Side chains at the interface: a minibinder for a MazG-like domain

Target, an NTP pyrophosphohydrolase MazG-like domain-containing protein from Hyphomicrobiales: MATITELTERVEQVSALYAERCDIRRDADWYLLKLQEEAGELVAEHLRSSGRGRVGERPEAALRAALEDEAADLLAQVLLFCRHNQIDVEAALERKWFAHLKRLDIAR

Starting design, a three-helix binder of 66 residues: GMSFSEMVREAERLLDEVRENGSSEALVKYLDLMEKIKAEFIKNPDDDDIFDEYDGLQERIKEKLR

Predicted structure:
């Protein structure tokens, strides 16, 4: 199972390659703007896949694939944002979310 | 207030200003306006004109950030 660090490194390799080939300036604001863009695309694809809004005559498998692609795009941008800002995602999740599991005593 | 088309055009102008000049004021205004645009899109699932304008905007944003 890939770690968050391993996924982030692979996503960064792709992002850096695209930035070089497409002359993309990845300044601090770019990461924020990309997060906003990908979230908006996920909203649209979710509406299409749930039968709300303009669905057209796309096959169900194509709608599903598009939704999965947008979810992956958004996750990739979160990983890039965290990398750029030196955020330890696993530590933050432990503190903000997983600590509640210990309090709930849900071992069974 | 602004019509949906006017909001779309203003969002694009603000994004250009952020990319060209790095304006923090434009960035804040852009992000706020995009939240309003998204809210109108979500509230109007059967409005084909809004859907088309939103899709077009998202494609143009993607190109500007490419």
């Amino acid at each position: 199972m890939a770690t968050i660090t391993e996924l982030t490194e692979r996503v960064e390799q792709v992002s850096a390659l695209y930035a070089e080939r497409c002359d993309i300036r990845r300044d601090a604001d770019w990461y924020l703007l990309k997060l906003q863009e990908e979230a908006g695309e996920l909203v649209a694809e979710h509406l299409r896949s749930s039968g709300r809004g303009r669905v057209g005559e796309r096959p169900e498998a194509a709608l599903r694939a598009a939704l999965e692609d947008e979810a992956a795009d958004l996750l990739a941008q979160v990983l890039l944002f965290c990398r750029h800002n030196q955020i330890d995602v696993e530590a933050a999740l432990e503190r903000k979310w997983f600590a509640h599991l210990k309090r709930l005593d849900i071992a069974r | 207030g602004m019509s949906f088309s006017e909001m779309v055009r203003e969002a694009e102008r603000l994004l250009d200003e952020v990319r060209e000049n790095g304006s923090s004021e434009a960035l804040v205004k852009y992000l706020d306006l995009m939240e309003k645009i998204k809210a109108e899109f979500i509230k109007n699932p059967d409005d084909d004109d809004i859907f088309d304008e939103y899709d077009g905007l998202q494609e143009r944003i993607k190109e500007k950030l490419r």

The target site is mostly helical. It mixes nonpolar side chains (Trp30, Leu33, Val43, Leu47) with polar ones (Asp29, Gln36, Glu37, Glu41, Arg48), and is flanked by loops around Arg25 and Arg54. All structures and outcomes here are computed, not measured. Substitutions are always in the binder, and each design is compared with the reference, the best design so far.

Q: Before we order Met34 to Ile, is it expected to hurt binding?

A: No, the prediction is essentially neutral. Both side chains rest against target Gln36 from helix 2, so one nonpolar group seems to stand in for the other. The starting design remains the reference.

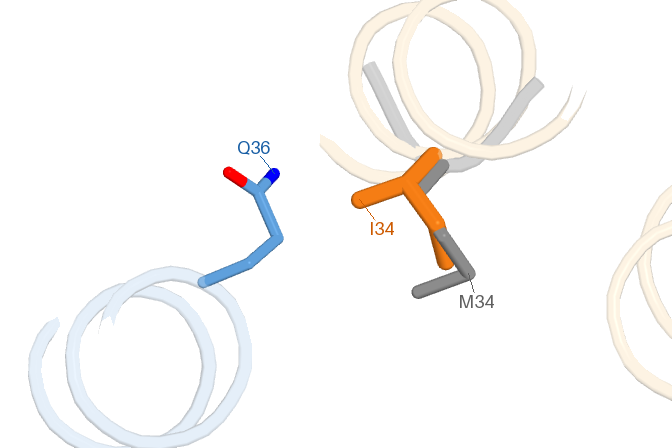
Met34 to Ile beside target Gln36, with the old side chain gray, the new one orange and target residues blue. Each close-up shows one of several predicted models, with close polar atoms joined by dashes; some don't hold up in repeat predictions, and the text doesn't count them.

Q: If Leu31 to Met, Phe51 to Val and Tyr54 to Phe were the only differences, would predicted binding stay the same?

A: No, it increases. Flexible Met31 keeps target Leu32 and Gln36 and adds Leu33. In helix 3, position 51 moves from target Arg48 to Arg54, while Phe54, lacking a hydroxyl, packs against target Gly40 instead of hydrogen-bonding to its backbone. No single substitution can take the credit, and all three enter the reference.

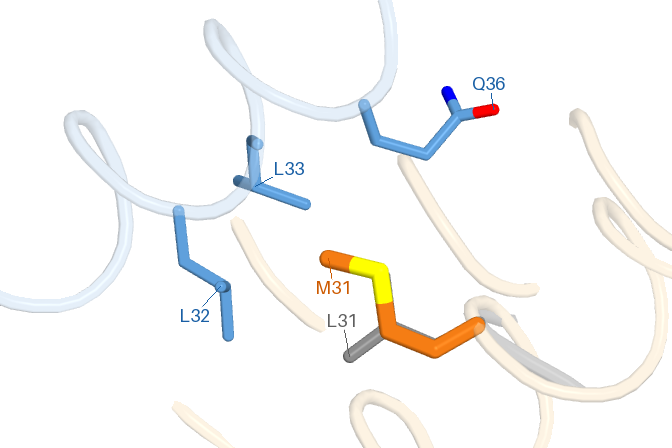
Leu31 to Met with target Leu32, Leu33 and Gln36.

Q: If we swap in Phe41 to Gly, does the modelled binder hold on any differently?

A: Yes, its predicted hold weakens. The helix 2 ring covers target Val43, Ala44 and Leu47, whereas glycine only grazes Leu47. Uncovering this nonpolar patch is the likely cost, so Phe41 stays.

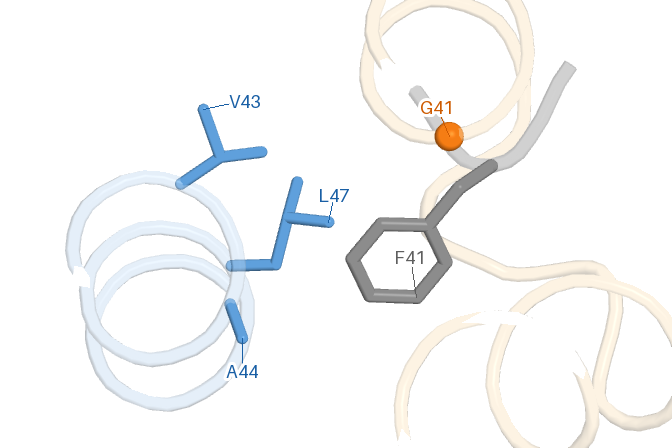
Phe41 to Gly with target Val43, Ala44 and Leu47.

Q: Should we expect Met34 to Tyr to hurt binding?

A: No, predicted binding improves greatly. Tyrosine still lies against target Gln36, but its neighbors adjust: binder Met31 gains a backbone hydrogen bond to Gln36, and binder Leu27 reaches target Asp29 and Leu33, while a few packing contacts lapse. The broad ring may seat helix 2 better than methionine or isoleucine does. Tyr34 joins the reference.

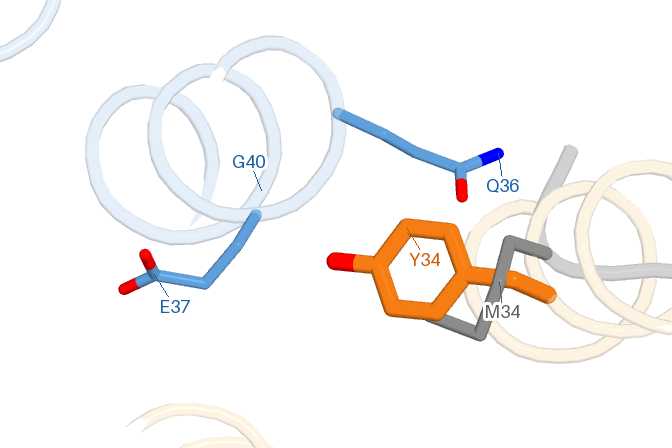
Met34 to Tyr with target Gln36, Glu37 and Gly40.

Q: With Met31 to Leu, Pro45 to Ser and Asp48 to Gly, would computed binding remain the same?

A: No, it decreases. Leu31 keeps the backbone bond to target Gln36 but loses the packing there and on Leu32. In the loop, Ser45 gives up proline's contacts with target Leu47 and Arg52, and its backbone bond shifts from Arg54 to Gly53. Gly48 cannot form aspartate's salt bridge to target Arg54. Any of these could matter, and none is kept.

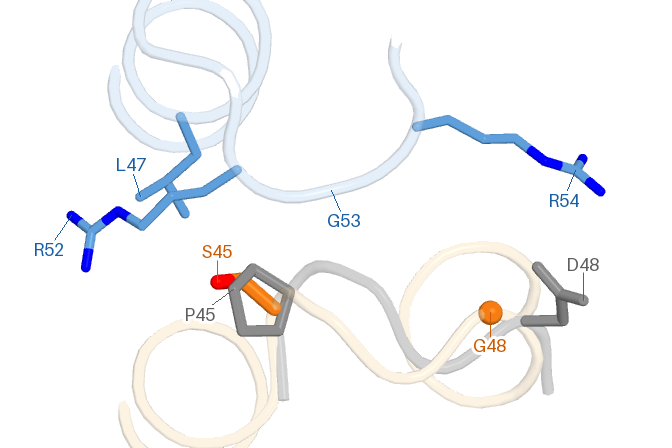
Pro45 to Ser and Asp48 to Gly with target Leu47, Arg52, Gly53 and Arg54.

Q: Does Val51 to Phe change the predicted grip?

A: Not really. The ring reaches target Leu47, Arg48 and Gly53, but valine's contact with target Arg54 goes, along with the bonds that binder Pro45 and Asp48 make to that arginine. Gains and losses appear to cancel, and Val51 stays.

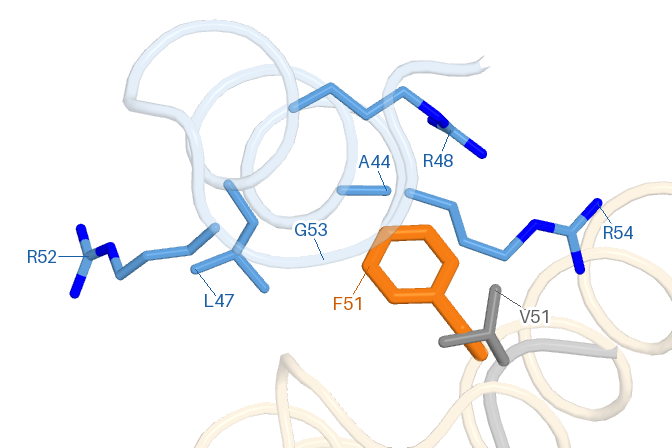
Val51 to Phe with target Ala44, Leu47, Arg48 and Arg52 through Arg54.

Q: Before Gln58 to His goes on the order sheet, is binding predicted to suffer?

A: No, the model favors it. Glutamine in helix 3 hydrogen-bonds to target Glu41 and the backbone of Glu37, while histidine keeps only the packing against Glu41. A ring may suit this acidic surface, but the contacts do not explain the gain. His58 enters the reference.

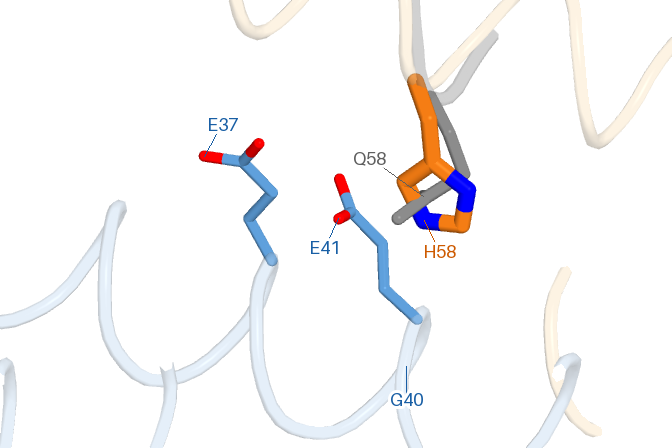
Gln58 to His with target Glu37, Gly40 and Glu41.

Q: If Asp55 to Pro and Leu65 to Lys were the only changes, would predicted binding hold steady?

A: No, it falls sharply, and the binder can no longer be placed reliably. In the reference, Asp55 pairs with target Arg48, and Leu65 nestles against target Trp30, Leu33 and Lys34. Proline removes the charge and may distort helix 3, while lysine brings charge to a largely nonpolar patch. Either could be responsible, and both are dropped.

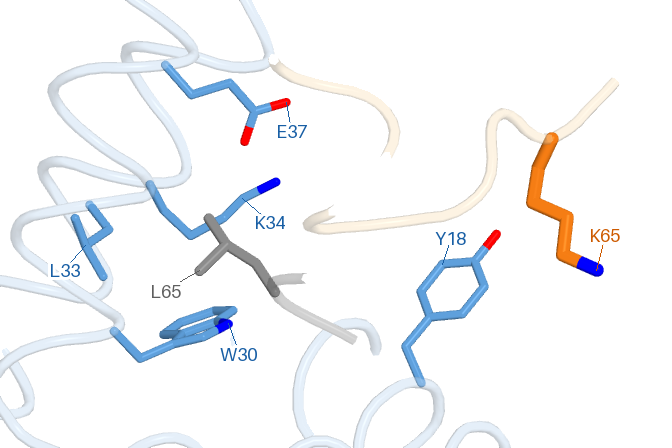
Leu65 to Lys, with the variant laid onto the earlier design's pose, beside target Tyr18, Trp30, Leu33, Lys34 and Glu37.

Q: If we swap in Val18 to Asn and Arg66 to Leu, does the modelled hold change?

A: Yes, it is predicted to tighten. Both old residues only brush the target. Asn18 in helix 1 now hydrogen-bonds to target Asp29, and terminal Leu66 packs against target Tyr18, Cys22 and Ile24, with a backbone bond to Lys34. Each seems to match its surroundings, one polar and one nonpolar, though their shares cannot be separated. Both join the reference.

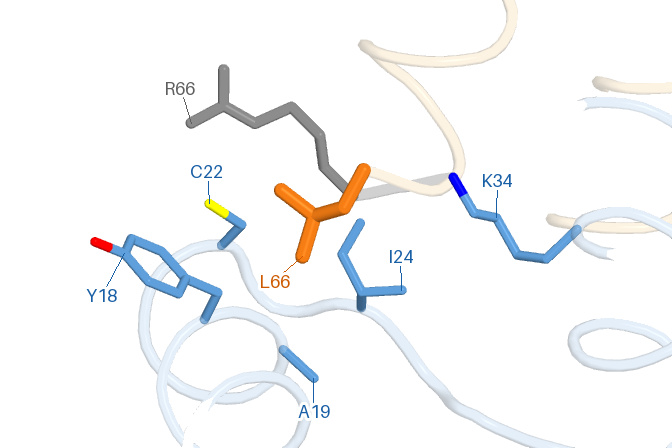
Arg66 to Leu, with the old binder laid onto the new pose, beside target Tyr18, Ala19, Cys22, Ile24 and Lys34.

Q: Are Glu35 to Ser and Leu66 to Phe expected to hurt binding?

A: Yes, predicted binding suffers badly. Short Ser35 in helix 2 loses glutamate's hydrogen bond to target Gln36, and binder Met31's backbone bond to it also goes. Phe66 keeps target Tyr18 and Ile24 but loses Cys22. The cause may lie at either position, and the reference stands.

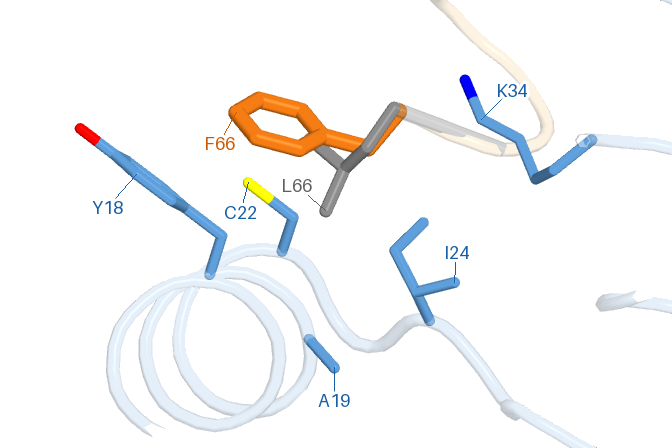
Leu66 to Phe with target Tyr18, Ala19, Cys22, Ile24 and Lys34.

Q: With Tyr30 to Arg as the only difference, would computed binding remain the same?

A: No, it drops steeply. Arginine forms a salt bridge with target Glu37 but abandons target Leu33, which the helix 2 tyrosine covers. An ion pair apparently cannot repay that nonpolar packing, so Tyr30 stays.

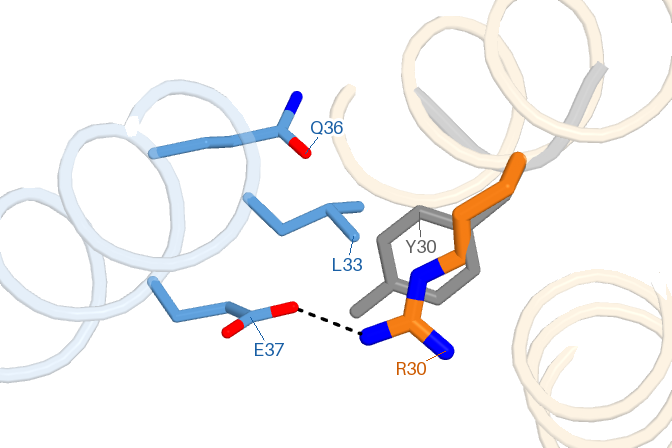
Tyr30 to Arg with target Leu33, Gln36 and Glu37.

Q: Does Asn18 to Lys alter the predicted hold?

A: Yes, it loosens greatly. Lysine turns the hydrogen bond to target Asp29 into a salt bridge, but neighboring binder Arg19 loses its hydrogen bonds with target Arg25. The longer side chain may push this end of helix 1 out of position. Asn18 stays.

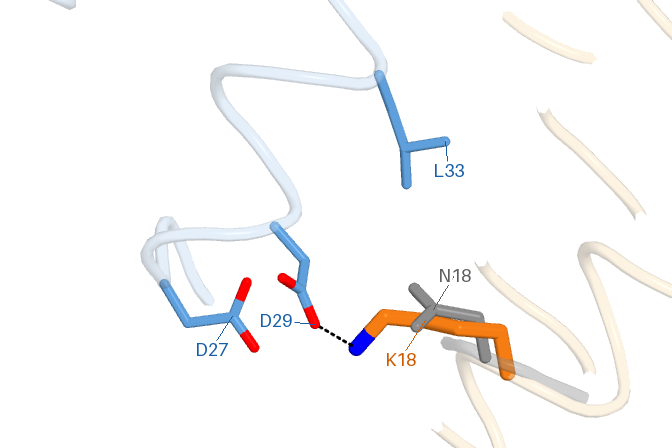
Asn18 to Lys with target Asp27, Asp29 and Leu33.

Q: Before we order Lys38 to Met, should we expect it to hurt binding?

A: No, it is computed to be about neutral. Methionine settles against target Gly40, which the helix 2 lysine scarcely reaches, but this seems to add little. The reference keeps Lys38.

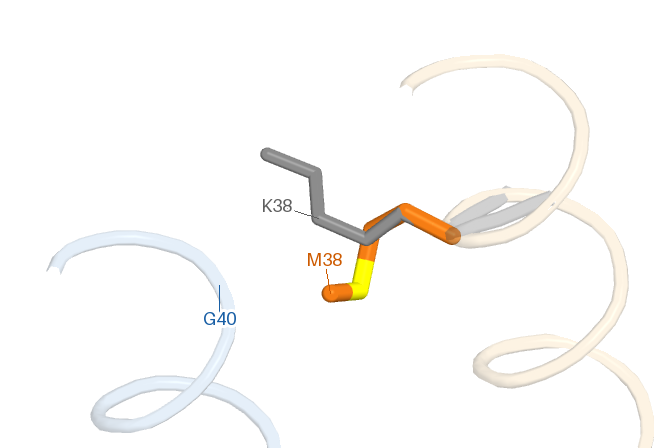
Lys38 to Met beside target Gly40.

Q: Given Tyr30 to Trp and Met31 to Leu, would predicted binding be unchanged?

A: No, it decreases. Trp30 keeps target Leu33 and adds Gln36, but Leu31 loses target Leu32 and the backbone bond to Gln36. Binder Glu35 also loses its bond to that glutamine. The pair may disturb the fit there, and neither is kept.

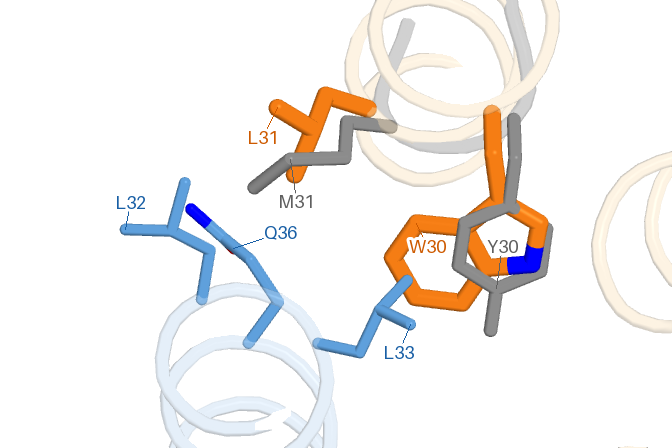
Met31 to Leu and Tyr30 to Trp with target Leu32, Leu33 and Gln36.

Q: If we swap in Met31 to Leu and Lys64 to Glu, does the modelled binder hold on differently?

A: Yes, its predicted hold is much weaker. Leu31 retains target Gln36 but loses Leu32, while position 64 in helix 3 only skims target Ile24 either way. These small changes do not explain so large a fall, although the charge reversal could contribute. The reference is unchanged.

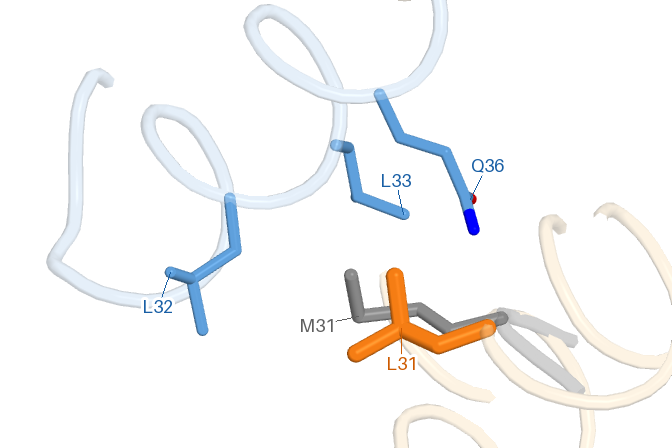
Met31 to Leu with target Leu32, Leu33 and Gln36.

Q: Would Glu35 to Tyr and Pro45 to Thr be expected to hurt binding?

A: Yes, severely, and the prediction yields no trustworthy placement. In the reference, Glu35 hydrogen-bonds to target Gln36, while Pro45 touches target Arg52 and bonds backbone to backbone with Arg54. A bulky ring or a less rigid loop could each upset these contacts. Both substitutions are dropped.

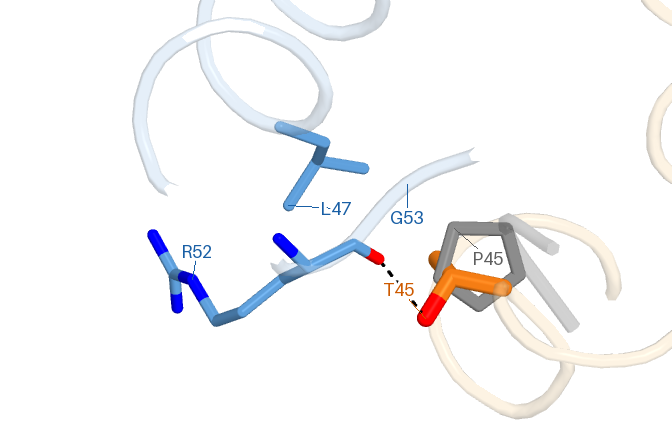
Pro45 to Thr with target Leu47, Arg52 and Gly53.

Q: If Arg19 to Glu were the only difference, would predicted binding remain the same?

A: No, it falls a long way. Despite the nearby like charge, arginine in helix 1 hydrogen-bonds with target Arg25, and it also pairs with target Asp27 and packs on Leu33. Glutamate makes no lasting contact, probably repelled by target Asp27 and Asp29. Arg19 stays.

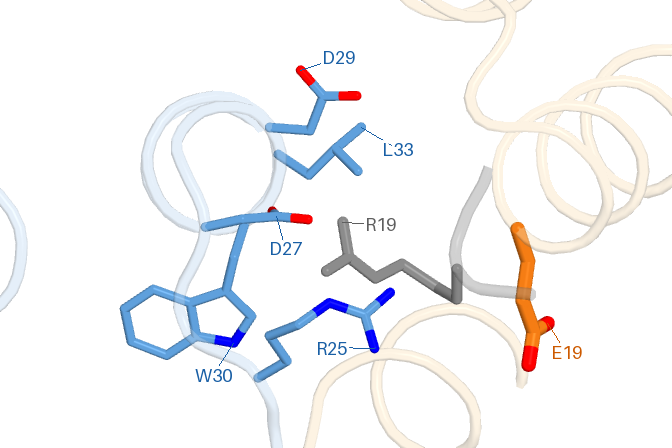
Arg19 to Glu with target Arg25, Asp27, Asp29, Trp30 and Leu33.

The best design carries Val18 to Asn, Leu31 to Met, Met34 to Tyr, Phe51 to Val, Tyr54 to Phe, Gln58 to His and Arg66 to Leu. It is predicted to bind far better than the start, with a confidently modelled interface.

Its sequence: GMSFSEMVREAERLLDENRENGSSEALVKYMDLYEKIKAEFIKNPDDDDIVDEFDGLHERIKEKLL

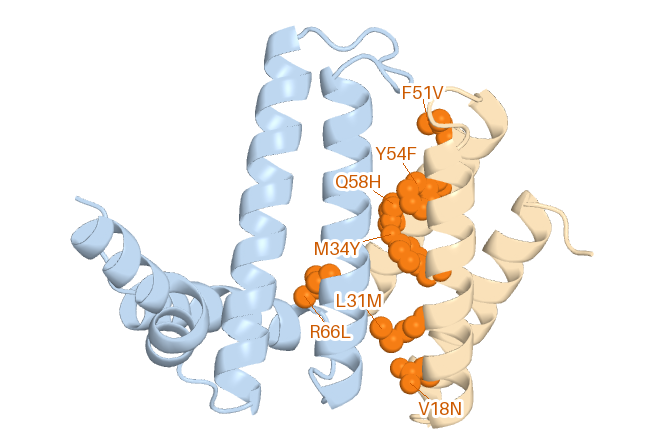
The whole final complex, with the target pale blue, the binder pale orange and side chains that differ from the start as orange spheres.

What does this target want? Single substitutions give the clearest evidence. The predictions favor binder Arg19 and a short polar Asn18 by the target's Asp27 and Asp29, aromatic Tyr30 on its Leu33, Tyr34 on its Gln36, Phe41 on its Ala44 and Leu47, and His58 against its Glu41.

Grouped substitutions give weaker support to binder Met31 and Glu35 around target Gln36, leucines at 65 and 66 on the nonpolar surface by target Trp30 and Tyr18, and Pro45, Asp48 and Asp55 facing the target's arginines. Binder positions 38 and 51 tolerate the alternatives tried.

The predictions favor avoiding an acid at binder position 19, glycine at 41 and, less certainly, proline within helix 3. They also discourage buying a salt bridge at the cost of existing packing or hydrogen bonds, as Arg30 and Lys18 do in the binder.